# Mutants of a nanobody designed against a YlxR domain-containing protein

The target is a YlxR domain-containing protein from the Terrabacteria group: MARKKKIPVRTCLGCQEKQSKRELVRIVRTPESEIKLDPTGKANGRGTYVCPSEDCLEKALKKDKLKKALNTGVSEEEKEKIRTEWDQFQK

The starting nanobody, numbered sequentially, is: QLQLVESGGGLVQAGGSLRLSCTASGSAYRMGWFRQGPGKEREFVAVIRVSDGSTYYVDSVKGRFTISRDNAKNTLYLQMNSLKSEDTAVYYCAAIVSPRGWLFDYWGKGTRVTVSS

Predicted structure:
Amino acid sequence: MARKKKIPVRTCLGCQEKQSKRELVRIVRTPESEIKLDPTGKANGRGTYVCPSEDCLEKALKKDKLKKALNTGVSEEEKEKIRTEWDQFQK
Amino acid sequence: QLQLVESGGGLVQAGGSLRLSCTASGSAYRMGWFRQGPGKEREFVAVIRVSDGSTYYVDSVKGRFTISRDNAKNTLYLQMNSLKSEDTAVYYCAAIVSPRGWLFDYWGKGTRVTVSS
């Protein structure tokens, strides 16, 4: 029988719930070490996923969750950049 | 299946202007423009939320590009002014059809823009 395509699921870094990848915000560390939102889902680099809610974003930004997920340090300036992009992208 | 068809690309001198169009075959929640320059990853350019017309732009195009939509024609536009050689790319129309969706998963085939000096 032909193998059927499955819609990928990912775990939200904030709330730890599984959601369709299409409904999650991807945060990526590019090979150039830029940390940004990736609305294509296909940007090169290591990525993690967060539900499109402020509660989940703030949970994901606590402590070293992003550091562990992206395998890089994440400064407070970079976290604030993520918040700014988040607000503007999600309007 | 939503269909997106871009038009309006071409060759233009630096400092010039072009207007891109994208006709959609159905409804979308958000529509946007992305571009891919030679040897580069596809990158975000601009997005509009269909319901209220709110917009967001990548910093490198703010003040030069304007995204807009004609609801009656179901057509998305990108007015590109003050073009630079760095704007040379294939420009893609993209859409999110579901209010729950965040990733753009419907794409046009693209229209080429070449900015010469």
């Amino acid at each position: 029988m032909a193998r059927k395509k499955k819609i990928p699921v990912r775990t939200c870094l904030g709330c730890q719930e599984k959601q369709s990848k299409r409904e999650l915000v991807r945060i990526v560390r590019t090979p150039e070490s830029e940390i940004k939102l990736d609305p294509t889902g296909k940007a090169n680099g290591r990525g993690t996923y967060v539900c499109p809610s402020e509660d989940c974003l703030e949970k994901a930004l606590k402590k070293d969750k992003l550091k562990k997920a992206l395998n890089t340090g994440v400064s407070e300036e970079e976290k604030e950049k993520i918040r700014t992009e988040w607000d503007q992208f999600q309007k | 299946q939503l269909q997106l068809v871009e038009s309006g690309g071409g060759l233009v001198q630096a400092g010039g202007s072009l207007r891109l169009s994208c006709t959609a075959s159905g409804s979308a929640y958000r529509m946007g423009w992305f571009r891919q320059g030679p040897g580069k990853e596809r990158e975000f350019v601009a997005v509009i939320r269909v319901s209220d017309g709110s917009t967001y732009y990548v910093d490198s195009v703010k003040g030069r590009f304007t995204i807009s939509r004609d609801n009656a024609k179901n057509t998305l536009y990108l007015q590109m002014n003050s073009l630079k050689s760095e704007d040379t790319a294939v420009y893609y129309c993209a859409a999110i059809v579901s209010p729950r969706g965040w990733l753009f998963d419907y794409w046009g085939k693209g229209t080429r823009v070449t900015v010469s000096s």

All structures and outcomes are computational predictions, with nothing measured in a laboratory.

## R30L + L103H

Mutant R30L + L103H shows greatly diminished predicted binding relative to its parent, the starting design. In the parent, binder R30 hydrogen-bonds to the backbone of target Q90 and K91, while binder L103 rests against target K21, R22, P39 and G41 and shares a backbone hydrogen bond with R22. The mutant cannot be placed reliably on the target, and this comparison does not separate the two mutations.

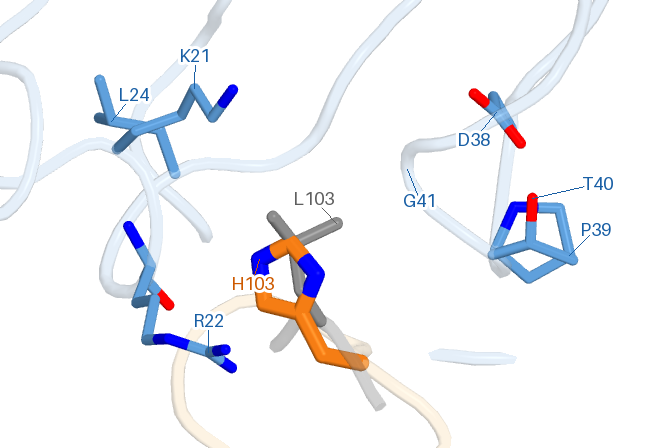
L103H is shown near target K21, R22, P39 and G41, with the old side chain gray, the new one orange and target residues blue. Here and below, any dashes link polar atoms that lie close in one sampled model; only those that persist from model to model count as bonds in the text.

## L103Q + F104W

Consider L103Q + F104W, which is predicted to worsen binding sharply. Binder F104 originally lies against target P39, their backbones hydrogen-bonded, but no dependable complex emerges for the mutant. A polar amide at 103 may suit its partly nonpolar surroundings poorly, or the larger ring at 104 may disturb the backbone pairing.

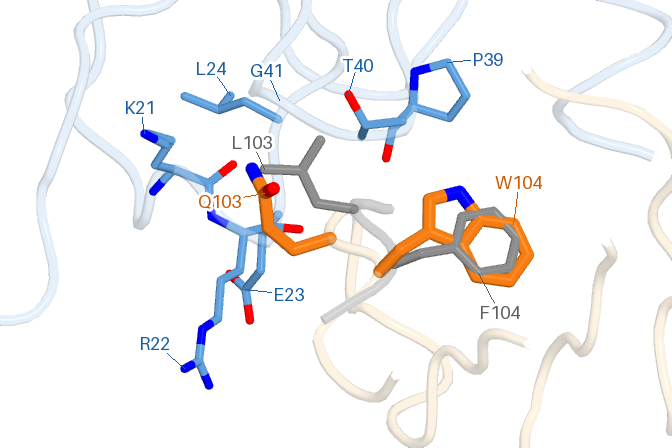
L103Q + F104W is overlaid on the parent's pose, near target K21, R22 and P39.

## R30L

R30L alone leaves the nanobody a weaker predicted binder, with an uncertain binding mode. Leucine's side chain cannot donate the hydrogen bonds that arginine makes to the backbone of target Q90 and K91, which probably loosens the hold on the target's C-terminus.

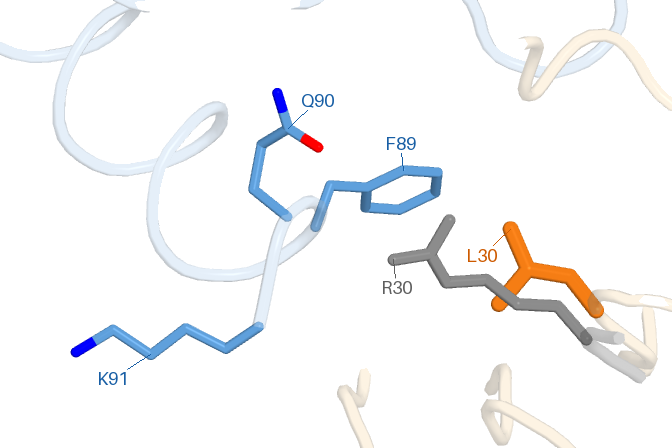
R30L is shown beside target F89, Q90 and K91.

## L103M

With L103M under evaluation, the result is a far tighter predicted binder than the parent. Methionine keeps leucine's contacts with target K21, R22, P39 and G41, including the backbone hydrogen bond, and also reaches target Y49. Its longer, flexible, nonpolar side chain plausibly fills the site better in this version of the loop. This mutant becomes the parent.

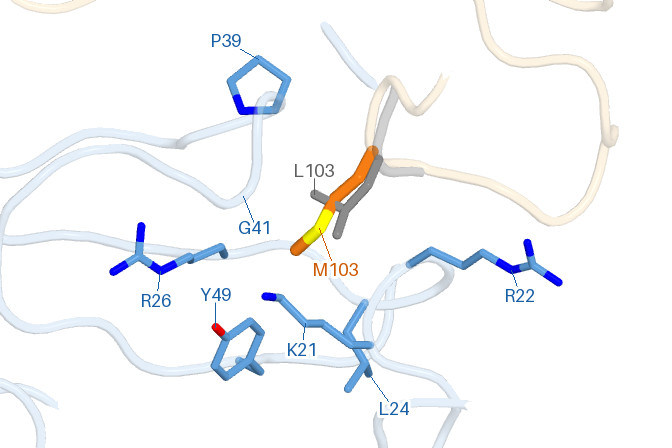
L103M is shown among target K21, R22, P39, G41 and Y49.

## W102L + D105R

For mutant W102L + D105R, computed binding is greatly diminished. In the parent, binder W102 pairs with the backbone of target R22 and touches target L24, V25, L37, D38, P39 and F89, while binder D105 forms a salt bridge with R22. The mutant has no trustworthy placement. Arginine at 105 may repel target R22, and leucine may fit the tryptophan's site poorly.

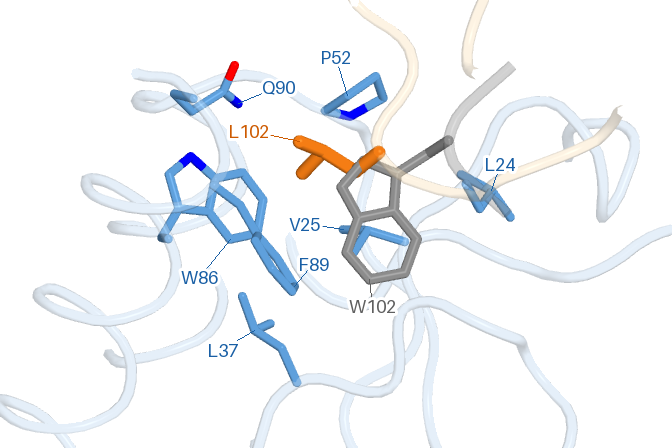
W102L is shown near target L24, V25, L37 and F89.

## R30E

Consider R30E, which worsens modelled binding severely. Binder R30 donates a hydrogen bond to the backbone of target K91, a role glutamate cannot fill. Although the mutant's geometry is unresolved, a negative charge seems ill suited to the carbonyl oxygens at the end of the target chain.

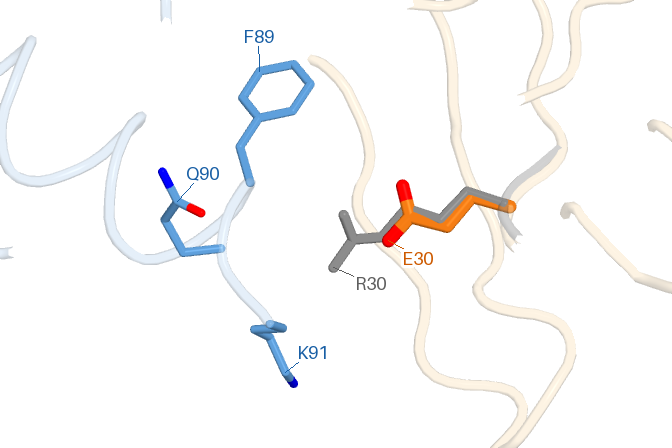
R30E is overlaid on the parent's pose, beside target F89, Q90 and K91.

## W102L + M103L

W102L + M103L leaves the nanobody a much weaker binder in the prediction. It replaces both the tryptophan that spans target L24, V25 and P39 and the methionine that reaches target Y49. Two leucines may match this surface badly, but there is no reliable complex to show their contacts.

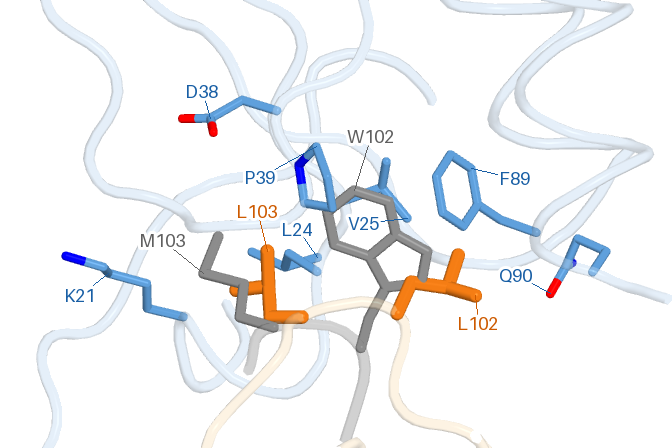
W102L + M103L is shown near target K21, L24, V25 and P39.

## R100K + D105W

When R100K + D105W is evaluated, the result is a far looser predicted binder than the parent. Binder R100 and D105 form salt bridges with target E23 and R22, respectively, whereas the mutant finds no well-defined position. Lysine keeps the charge but has less reach, and tryptophan exchanges charge for bulk; either could contribute.

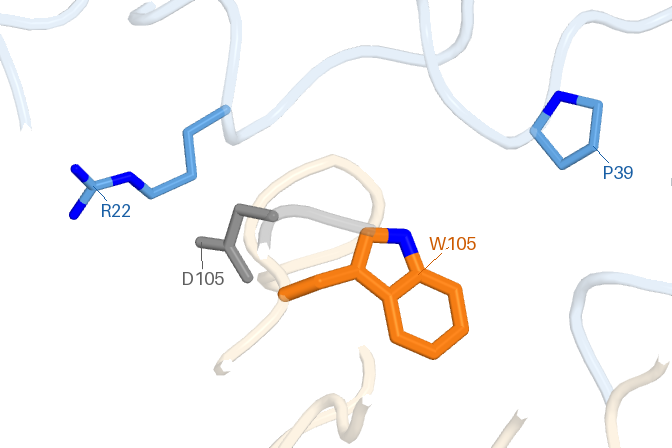
D105W is shown beside target R22 and P39.

## V97A + M103L

Mutant V97A + M103L has strongly diminished predicted binding. Binder residue 103 gives up target P39 and Y49 and picks up T40. Binder W102 exchanges target L37 and D38 for Q90, and binder R30 loses its hydrogen bond to target K91. Neither valine nor alanine at 97 consistently touches the target, so any effect there is presumably indirect, perhaps through loop shape.

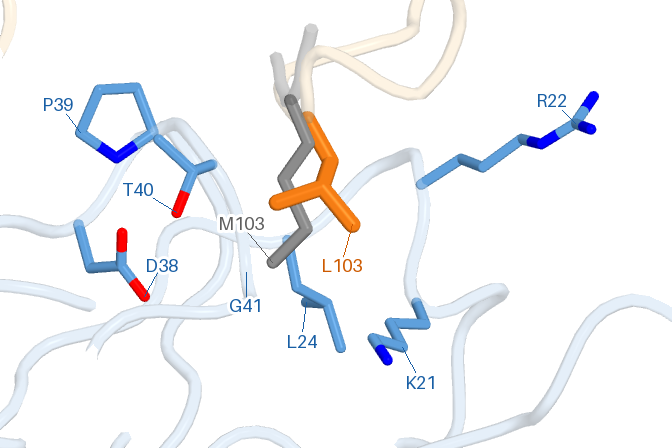
M103L is shown among target K21, R22, P39, T40 and G41.

## S51D + W102Q

Consider S51D + W102Q, which improves predicted binding. Binder Q102 keeps the backbone bond to target R22 and the contacts with L24 and V25. It gives up target L37, D38, P39 and F89, but meets E23 and P52 and hydrogen-bonds to Q90. Binder V47 and F104 replace F44 against target F89, while binder M103 loses target P39 and its backbone bond to R22.

Glutamine's amide may suit the polar edge of this site. Binder residue 51 has no persistent target contact before or after, although a contribution from it cannot be excluded. Both mutations are carried forward.

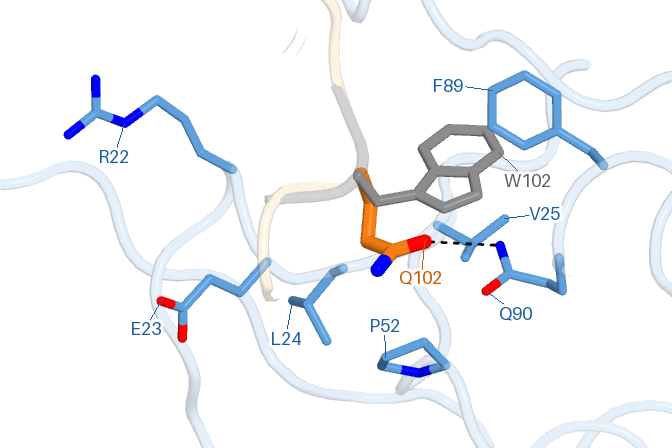
W102Q is shown among target R22, E23, L24, V25, P52 and Q90.

## R49E + G101D

R49E + G101D is expected to leave the nanobody a far weaker binder. In the parent, binder R49 only grazes target K91, as binder G101 does target R22. Such light contacts do not explain so large a loss, and the mutant offers no credible bound structure to examine.

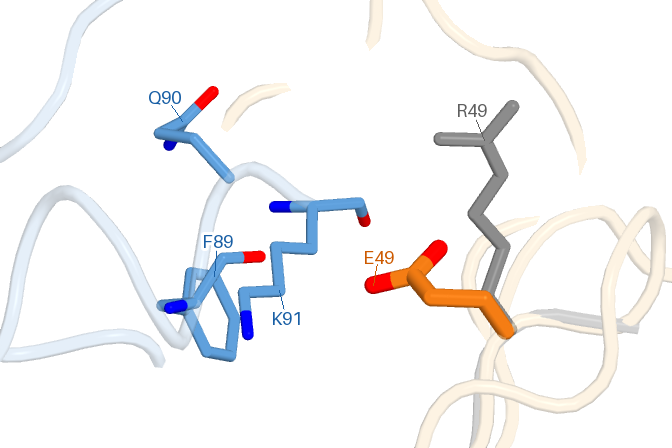
R49E is overlaid on the parent's pose, near target F89, Q90 and K91.

## M103Y

Evaluating M103Y gives a looser predicted binder than the parent. Methionine touches target K21, G41 and Y49; tyrosine instead lies against R22, R26, P39, T40 and G41 and hydrogen-bonds to the backbone of L24 and R26. Binder F44 also replaces F104 at target F89. The rigid ring may fit less comfortably than an aliphatic chain, despite its new hydrogen bonds.

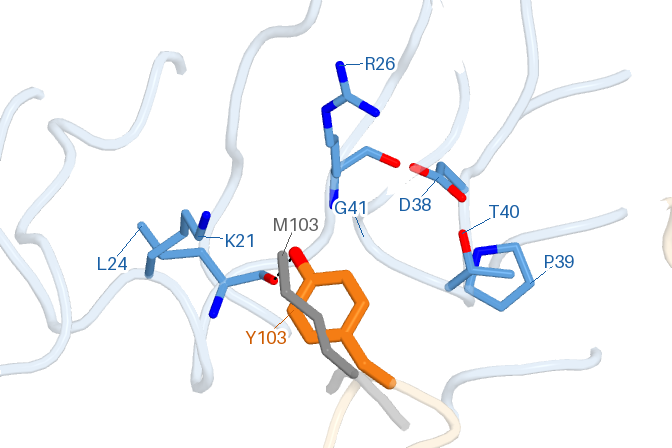
M103Y is shown among target K21, L24, R26, P39 and G41.

## G101I + D105T

In mutant G101I + D105T, predicted binding is enhanced. Binder I101 settles against target R22, which glycine only brushed, and binder T105 stays in contact with R22 without aspartate's salt bridge. Binder F44 takes over from V47 and F104 at target F89, and binder R100 loses its packing against target E23. Added nonpolar contact along the R22 side chain may outweigh the lost charge pair, though neither mutation is tested alone. This mutant becomes the parent.

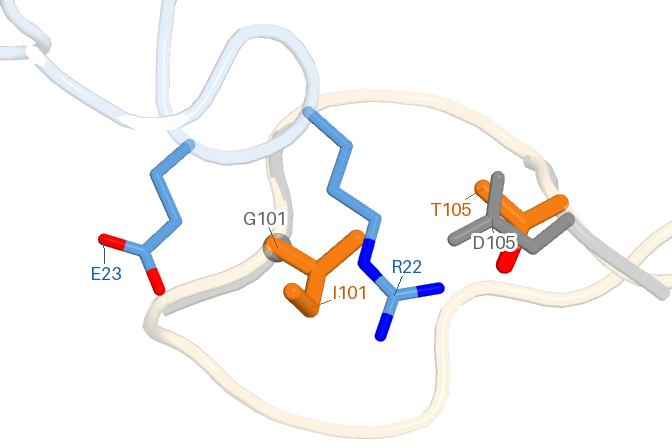
G101I + D105T is shown beside target R22 and E23.

## Y29R + R100H

Consider Y29R + R100H, which worsens computed binding. Binder H100 touches target E23 but lacks arginine's salt bridge, while binder residue 29 makes no lasting target contact in either form. The missing charge pair is a plausible cause. A new hydrogen bond from binder R30 to the backbone of target Q90, and contacts from binder V47 and F104 to target F89, do not compensate.

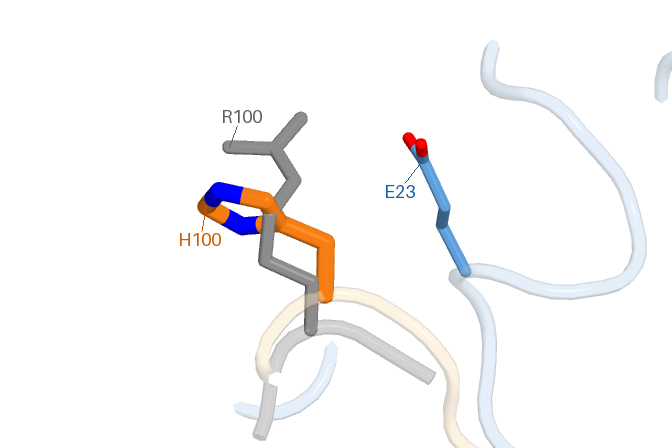
R100H is shown beside target E23.

## R30W + Q102Y

R30W + Q102Y leaves the nanobody a much weaker predicted binder, without a convincing bound arrangement. In the parent, binder R30 hydrogen-bonds to the backbone of target F89 and K91, and binder Q102 to target Q90. The aromatic replacements probably cannot reproduce this polar network, although their separate effects are unknown.

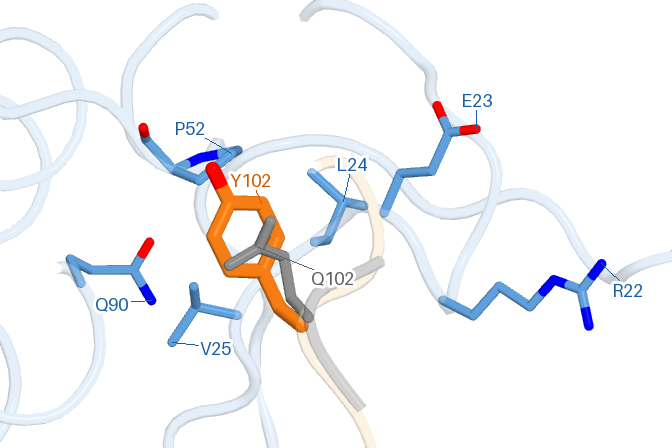
Q102Y is overlaid on the parent's pose, among target R22, L24, V25, P52 and Q90.

## M103L

With M103L evaluated alone, the nanobody is predicted to bind about as tightly as the parent, which is retained. Leucine keeps target K21, R22 and G41 and trades Y49 for P39. Methionine's earlier advantage thus appears to depend on the surrounding loop, which has since changed at positions 101, 102 and 105.

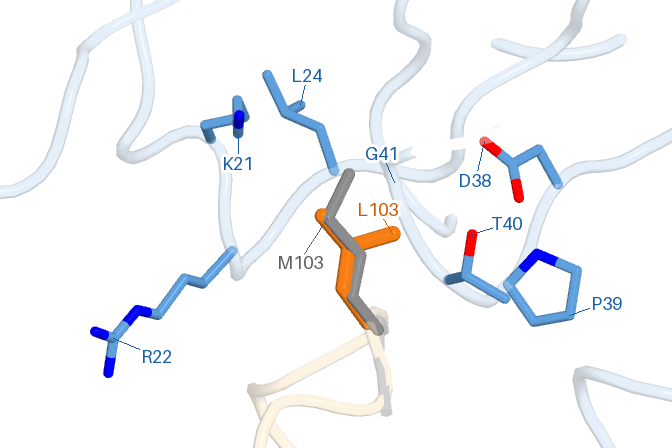
M103L is shown among target K21, R22, P39 and G41.

## S51D + G101I + W102Q + L103M + D105T

The best design carries these five mutations, has a confidently modelled interface and is predicted to bind far better than the starting nanobody.

Its sequence is: QLQLVESGGGLVQAGGSLRLSCTASGSAYRMGWFRQGPGKEREFVAVIRVDDGSTYYVDSVKGRFTISRDNAKNTLYLQMNSLKSEDTAVYYCAAIVSPRIQMFTYWGKGTRVTVSS

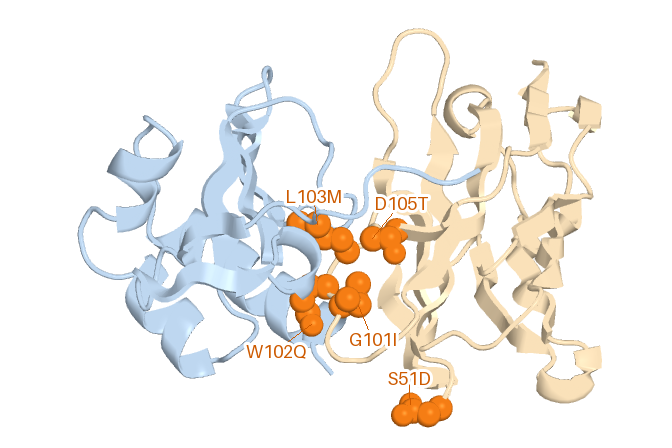
The whole final complex is shown with the target pale blue, the binder pale orange and side chains that differ from the start as orange spheres.

The predictions favor a binder loop that wraps target R22 and pairs with the target backbone, through binder Q102 at R22 and binder F104 at P39. Binder position 103 prefers methionine, or leucine in the final loop, over tyrosine. Glutamine at 102 is favored alongside D51, as is isoleucine at 101 alongside T105, so neither tryptophan at 102 nor a salt bridge from 105 is indispensable.

Arginine is favored at binder position 30, where it hydrogen-bonds to the target's C-terminal backbone, and apparently at 100, opposite target E23. Binder R49 also bonds to the backbone of target K91. Further contacts, untested by mutation, join binder F44 and Y56 to target F89, binder F34 and W107 to target T40, and binder E41 to target N44.

The predictions argue most directly against leucine or glutamate at binder position 30 and tyrosine at 103. Histidine or glutamine at 103, leucine or tyrosine at 102, arginine or tryptophan at 105, and acidic residues at 49 and 101 also look unfavorable, but only on the evidence of paired mutations.